The target is a lipoprotein from Lentzea.

Target sequence: MRLTLLAVVTVLTGCTTPEPPPVPRVTTSVEFPADEWDRRFDAAQRTPHPCGPATARSPECADWISAQADLVSALSAALRSREDSSRYSRTLAGIVKVLQSREAYTECGTDDTDCWRHAWQVNLASLALRTTLHDDHTR

Starting nanobody, numbered sequentially along the chain: QVQLQESGGGLVQAGGSLRLSCAASGSISSLRNIGWYRQAPGKQRELVAVIYGGQPLSADSVKGRFTISRDNAKNTVYLQMDSLRPEDTAVYYCNALGRGSSFEHYWGQGTQVTVSS

The predicted pose of the binder on its target:
């Protein structure tokens, strides 16, 4: 009887840890894995950029833009959870530029030239971010 | 291991042109995201232009004025800078990534560009 109640309490206790596990704060002494993040960016960027002047509104371009935005959002969350996040302030600023350019892309309407311009800025900002991450990490 | 060396900087009047060169010690075809950054005094280093997947891209601030190109036979990347403005004054750096999955960045030493009004 008491062992069964303890097992139920243990399950409920395990289900009621709302706070710390979602962020890697548990690994506070661990160096930020910048090279693993760079490999994720490299994988997302190894295919030819699908956005061109005539293809900026294509599903392929939109998917590529969304993949970049999702990746930088995940990087932002990982960096902001750290006590040394100020070390990566330039990277965090570069992430903001990527996300602002993605927002402009989603709002570009039906003008292929304007949509291409914004998709181009997402690409450029995402490429620059890899170098900025390296600089922040090695300084 | 690759070394990058910039050349072609100097003093030029506003509206003038310069061409920067970035010579690589190894095969430039083994490099990715070859590009140019610049850093003005008191400012952060910014991406100016890059070749990505064979595609030349440039920042909005220089779009239509600066053109990046690559000559694999000469193992060199160029930045053609036209219609120069005083705000283009900076040290210009060549940068590239190695092929593969490693976190390898190569930087040149930089070349000064000064645009007088």
């Amino acid at each position: 009887m008491r062992l069964t109640l303890l097992a139920v309490v243990t399950v409920l206790t395990g289900c009621t840890t709302p706070e710390p596990p979602p962020v890697p704060r548990v690994t506070t002494s661990v160096e930020f894995p910048a090279d693993e993040w760079d490999r994720r960016f490299d994988a997302a960027q190894r295919t030819p950029h699908p956005c061109g002047p005539a293809t900026a509104r294509s599903p392929e371009c939109a998917d590529w833009i969304s993949a970049q935005a999702d990746l930088v959002s995940a990087l932002s969350a990982a960096l902001r959870s750290r006590e040394d996040s100020s070390r990566y302030s330039r990277t965090l600023a570069g992430i903001v530029k990527v996300l602002q350019s993605r927002e402009a892309y989603t709002e570009c309407g039906t003008d292929d030239t304007d949509c291409w311009r914004h998709a181009w800025q997402v690409n450029l900002a995402s490429l620059a971010l890899r170098t900025t991450l390296h600089d922040d990490h090695t300084r | 291991q690759v070394q990058l060396q910039e050349s072609g900087g100097g003093l030029v009047q506003a509206g003038g042109s310069l061409r920067l060169s970035c010579a690589a010690s190894g095969s430039i075809s083994s490099l990715r995201n070859i590009g140019w950054y610049r850093q003005a005094p008191g400012k952060q280093r910014e991406l100016v232009a890059v070749i990505y997947g064979g595609q030349p891209l440039s920042a909005d601030s220089v779009k239509g004025r600066f053109t990046i190109s690559r000559d694999n036979a000469k193992n060199t990347v160029y930045l053609q800078m036209d219609s120069l403005r005083p705000e283009d004054t900076a040290v210009y750096y060549c940068n590239a990534l190695g092929r593969g999955s490693s976190f390898e960045h190569y930087w040149g030493q930089g070349t000064q560009v000064t645009v007088s009004s």

All structures and binding effects described here, however plausible, are predictions and have not been measured.

The first mutant carries S101D in the binder's CDR3, and predicted binding holds steady. Serine and aspartate both only graze target R39, so the new charge gains no salt bridge. The starting design remains the incumbent, the best design so far.

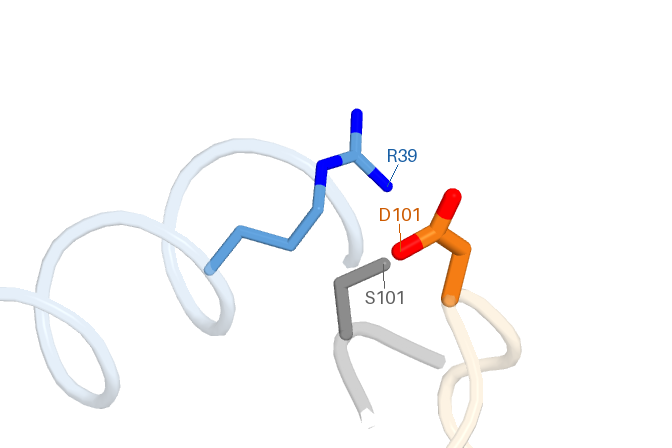
S101D is shown near target R39, with the old side chain gray, the new one orange and target residues blue. Here and below, any dashes link polar atoms that lie close in one sampled model; the discussion ignores those that don't recur across predictions.

The L57I/N95D/F103Y mutant shows greatly reduced predicted binding. In the incumbent, L57 rests on target W120, N95 skims target T131, and F103 lies against target A34, D35, D38, L133 and H134. The mutant cannot be placed reliably on the target, and the loss cannot be assigned to one substitution.

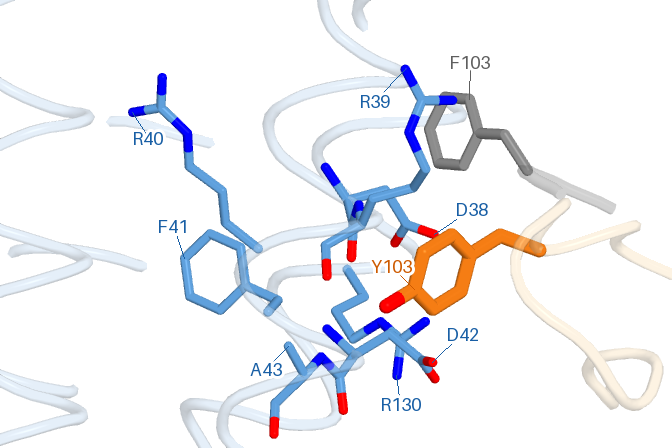
F103Y is overlaid on the earlier pose, near target D38, R39, D42 and R130.

Relative to the incumbent, Y52Q/S58I/S102K seems to leave modelled complex formation unaffected and is not retained. Like tyrosine, binder Q52 hydrogen-bonds to the backbone of target Q45 and contacts L127; it also bonds to target N123, suggesting that a polar side chain can replace the ring. Binder positions 58 and 102 make little or no contact before or after.

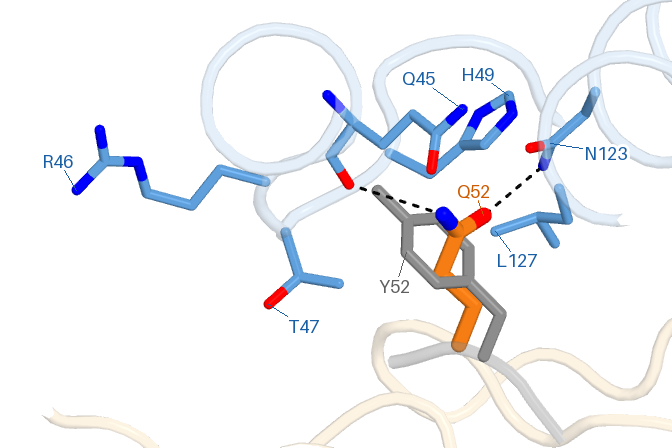
Y52Q is shown with target Q45, N123 and L127.

With R32A, L57V and H105Y, the binder is expected to grip the target far more loosely than the incumbent does. Alanine cannot preserve the salt bridge from R32 to target D42, and the other substitutions alter side chains that meet target W120 (L57) and T131 and H134 (H105). Any of these could contribute, and the mutant's binding geometry is uncertain.

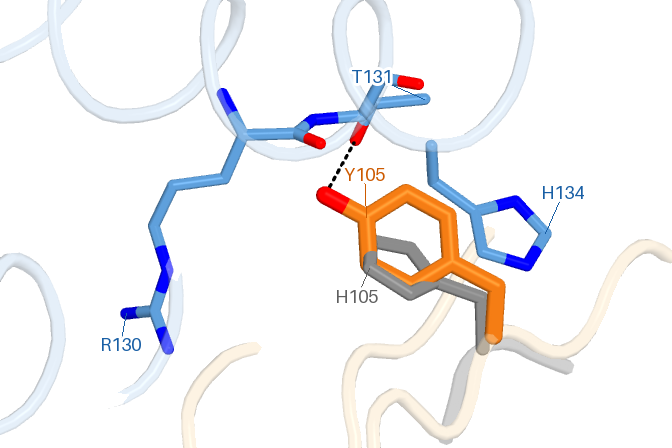
H105Y is shown with target R130, T131 and H134.

For L57A/S58Y/F103P, the takeaway is that predicted binding deteriorates sharply. No dependable pose emerges. Alanine shortens the side chain that covers target W120, and proline removes the ring lying between target D38 and H134. Lost packing is a plausible cause, although the effect of S58Y cannot be separated.

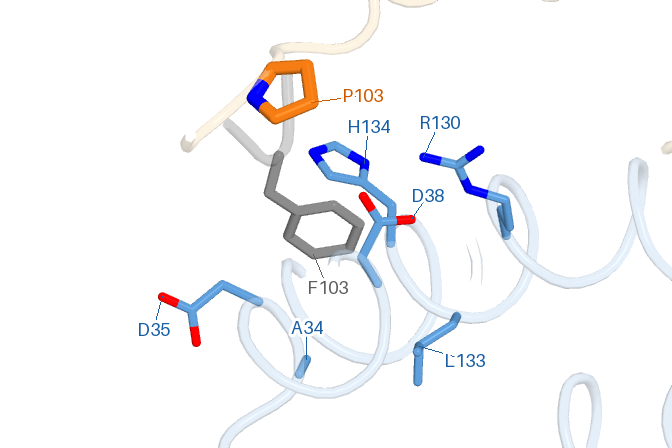
F103P is overlaid on the earlier pose, near target D35, D38, L133 and H134.

The L97F mutant shows essentially unchanged predicted binding. Phenylalanine in CDR3 leans on target R130, which leucine scarcely reaches, but the added contact brings no clear advantage and the incumbent stands.

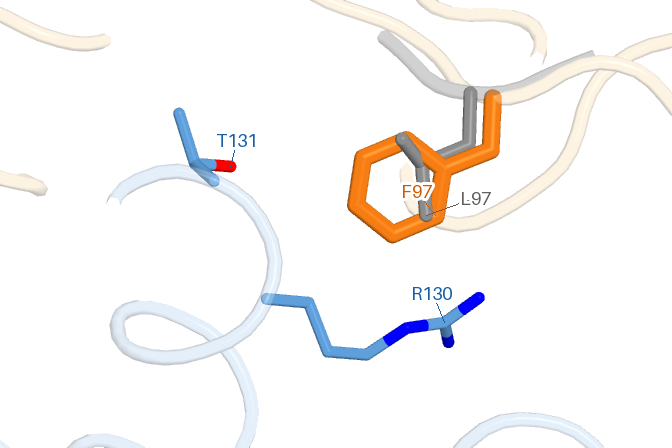
L97F is shown with target R130 and T131.

Compared with the incumbent, A59Y seems to disfavor modelled complex formation. Binder A59 in CDR2 only brushes target L124. Tyrosine may be too bulky there, although its position is too uncertain to confirm this.

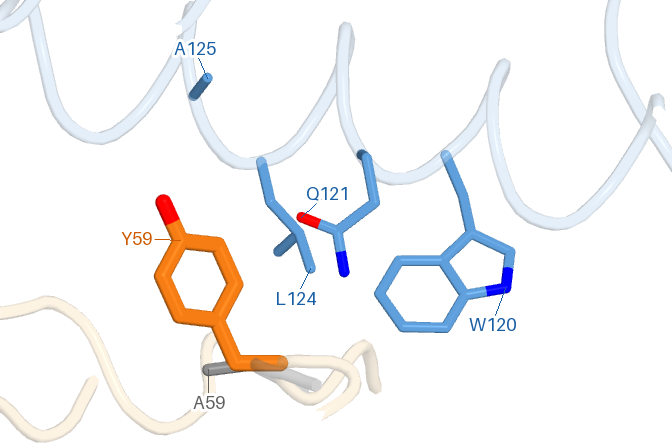
A59Y is shown with target W120, Q121, L124 and A125.

Once N33W, Y52A and A59Y are made, the predicted grip is much looser. Alanine removes the binder ring that meets target Q45, N123 and L127, while tryptophan adds bulk where N33 lightly touches target Q45, L127 and R130. With no reliable pose, and A59Y already unfavorable alone, their shares of the loss are unknown.

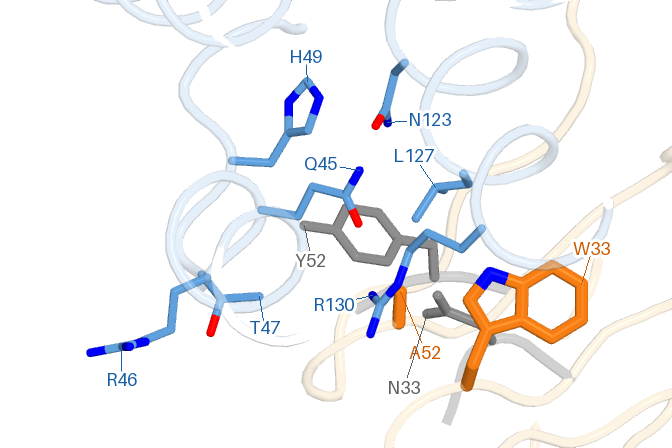
Y52A and N33W are shown with target Q45, N123, L127 and R130.

For S58I alone, computed binding deteriorates. Binder S58 makes only glancing contact with target W120 and L124, and the mutant has no well-defined placement. The contacts do not explain the decline, particularly as the same substitution is tolerated alongside Y52Q and S102K.

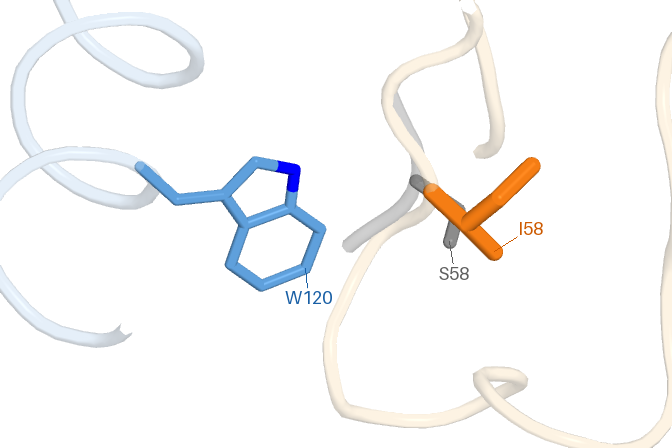
S58I is shown with target W120.

The Y52N/L97I/F103Y mutant shows improved predicted binding and becomes the incumbent. Binder N52 preserves the hydrogen bond to the backbone of target Q45 and the contact with L127, while I97 settles against target R130. Y103 keeps most of the phenylalanine's contacts, exchanges target L133 for H137, and hydrogen-bonds to the backbone of target H134. The new hydroxyl and closer CDR3 packing may both help, but neither is isolated.

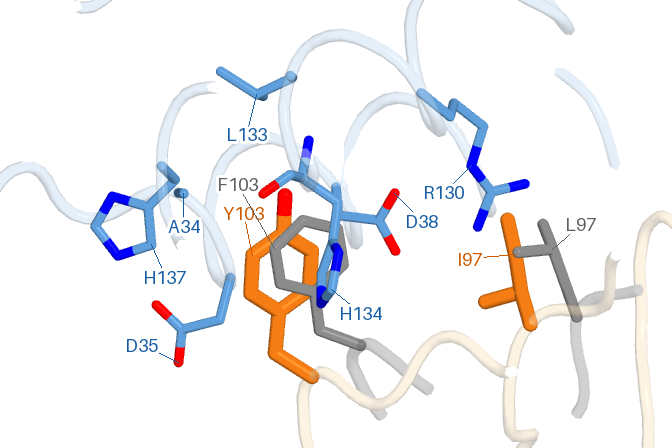
F103Y and L97I are shown with target D38, R130, H134 and H137.

Relative to this incumbent, V50M/Q55A/Y103W appears to disfavor modelled complex formation. Binder M50 gains packing against target L127, whereas A55 largely gives up the glutamine's contact with target H49. W103 adds target L133 to its contacts but loses the hydrogen bond to H134. The extra hydrophobic contact may not compensate for these losses.

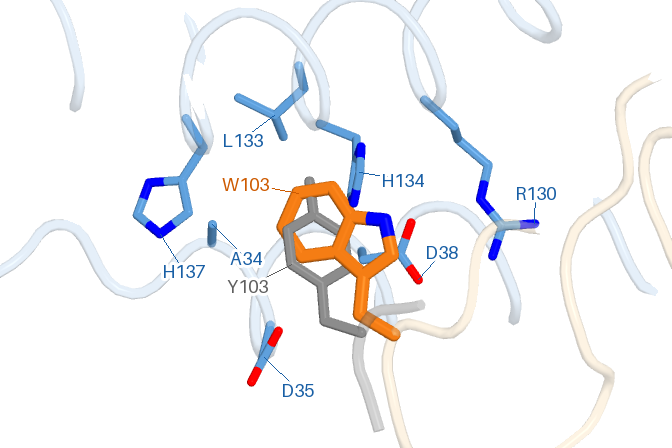
Y103W is shown with target D35, D38, L133, H134 and H137.

With L57W in place, the binder is predicted to hold the target far more loosely. The incumbent's leucine fits among target W120, N123 and L124, a site that may be too confined for an indole ring. This remains an inference because the mutant cannot be positioned with confidence.

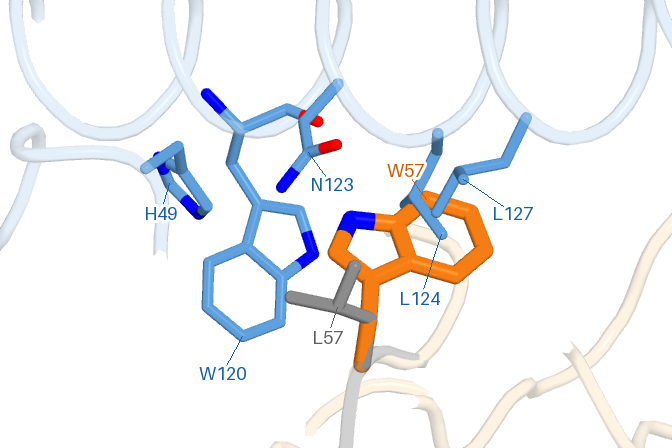
L57W is overlaid on the earlier pose, near target W120, N123, L124 and L127.

The takeaway for S58Y is that predicted binding improves, and the substitution is carried forward. The local contacts do not show why: binder S58 makes a backbone hydrogen bond to target W120, whereas Y58 here only grazes W120 and L124. Elsewhere, binder N33 gains a hydrogen bond to target Q45, binder N95 loses one to target T131, and Y103 shifts from target A34 and D35 toward R39 and D42. The benefit may therefore be indirect.

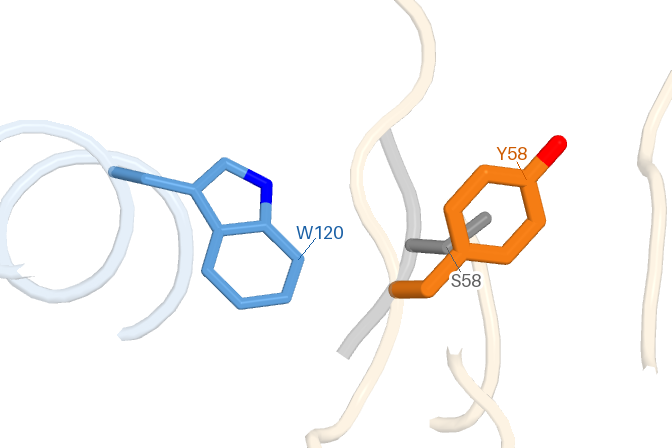
S58Y is shown with target W120.

The G53N/Q55R mutant shows stronger predicted binding and replaces the incumbent. Where glycine has no persistent contact, binder N53 hydrogen-bonds to the backbone of target Q45, R46 and T47 and rests against P48. Binder R55 trades a faint contact with target W116 for hydrogen bonds to the backbone of H49 and C51. Amide and guanidinium groups suit the exposed backbone of a helix end and loop, which probably explains the pair's gain.

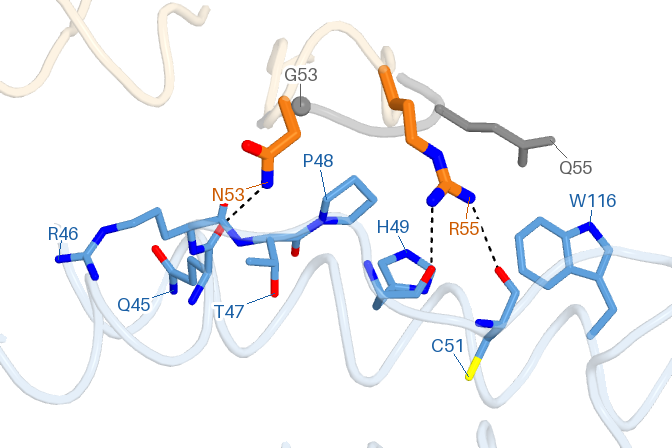
G53N and Q55R are shown with target Q45, R46, T47, P48, H49 and C51.

Against the incumbent, N33Y/N53S/Y103P seems to disfavor modelled complex formation strongly. Binder Y33 still bonds to target Q45, but S53 loses the asparagine's whole network. Proline retains packing against target D42 while giving up the tyrosine's hydrogen bond to it and its contacts with D38 and R39. Binder N52 and R55 also lose bonds to target Q45 and H49, respectively, suggesting a wider loosening of CDR2.

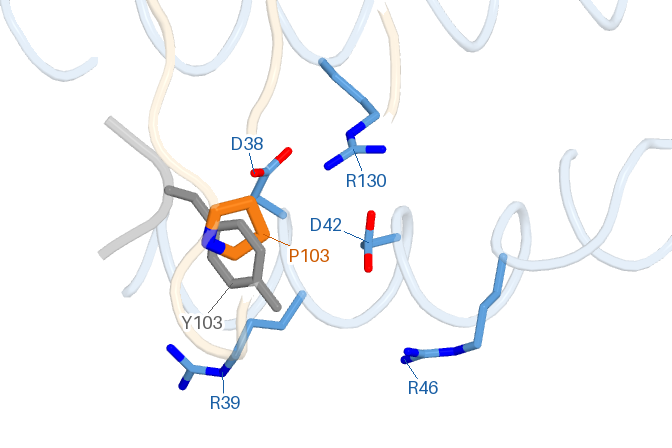
Y103P is shown with target D38, R39 and D42.

Once P56G, I97L and Y103V are made, the binder is expected to grip much more weakly. Binder L97 only skims target R130, V103 keeps just the packing against target D42, and binder N33, N52 and N53 all lose hydrogen bonds to target Q45. Position 56 remains marginal to the interface, though glycine could make CDR2 more flexible.

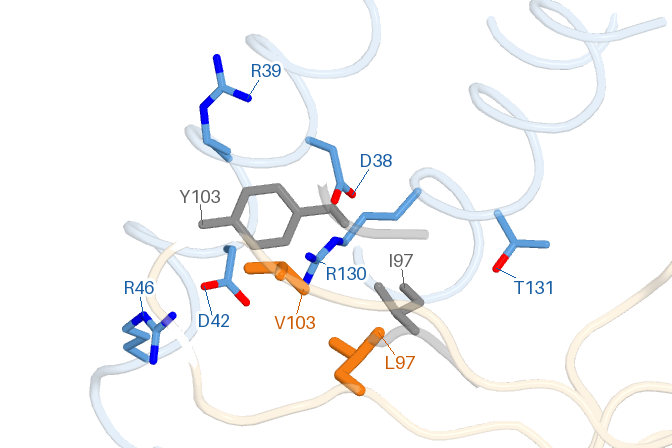
Y103V and I97L are shown with target D38, R39, D42 and R130.

For L57E, predicted binding deteriorates. Glutamate gains a hydrogen bond to target N123 and stays against L127, but loses the leucine's packing with W120, N123 and L124. Binder D60 also loses its bond to target Q121. A charged group appears poorly suited to this largely hydrophobic patch.

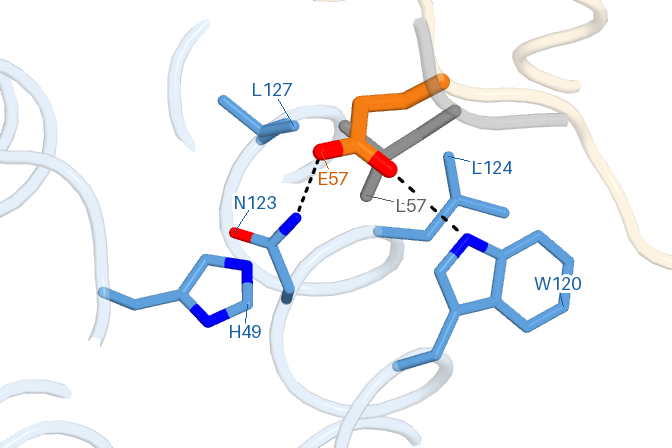
L57E is shown with target W120, N123, L124 and L127.

The best design overall carries Y52N, G53N, Q55R, S58Y, L97I and F103Y. It has a confidently modelled interface and is predicted to bind far better than the starting nanobody.

Final sequence: QVQLQESGGGLVQAGGSLRLSCAASGSISSLRNIGWYRQAPGKQRELVAVINNGRPLYADSVKGRFTISRDNAKNTVYLQMDSLRPEDTAVYYCNAIGRGSSYEHYWGQGTQVTVSS

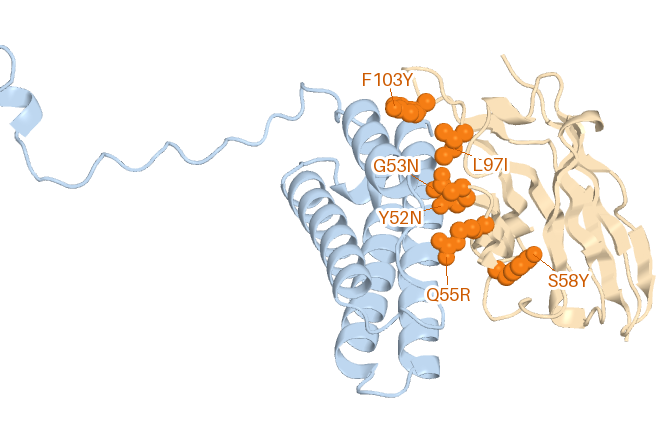
The final complex is shown with the target pale blue, the binder pale orange and side chains that differ from the start as orange spheres.

The predictions favor a binder whose CDR2 offers hydrogen-bonding side chains to the target backbone between Q45 and C51, as N52, N53 and R55 do. They also favor leucine at binder position 57, against target W120, N123, L124 and L127, and tyrosine at 58. In CDR3, the preferred combination places I97 against target R130 and the hydroxyl-bearing ring of Y103 against target D38, R39 and D42, although neither substitution is tested alone. Unchanged binder residues support these contacts: R32 forms a salt bridge with target D42, H105 meets target D38, R130 and H134, and framework residues Y37, L47 and W107 cover the target helix from L124 to T131.

The predictions argue against tryptophan or glutamate at binder position 57 and, in the starting design, against A59Y or S58I alone. Replacing the ring at 103 with proline or valine, or removing R32 or N53, also looks unfavorable, though that evidence comes only from mutants with several substitutions.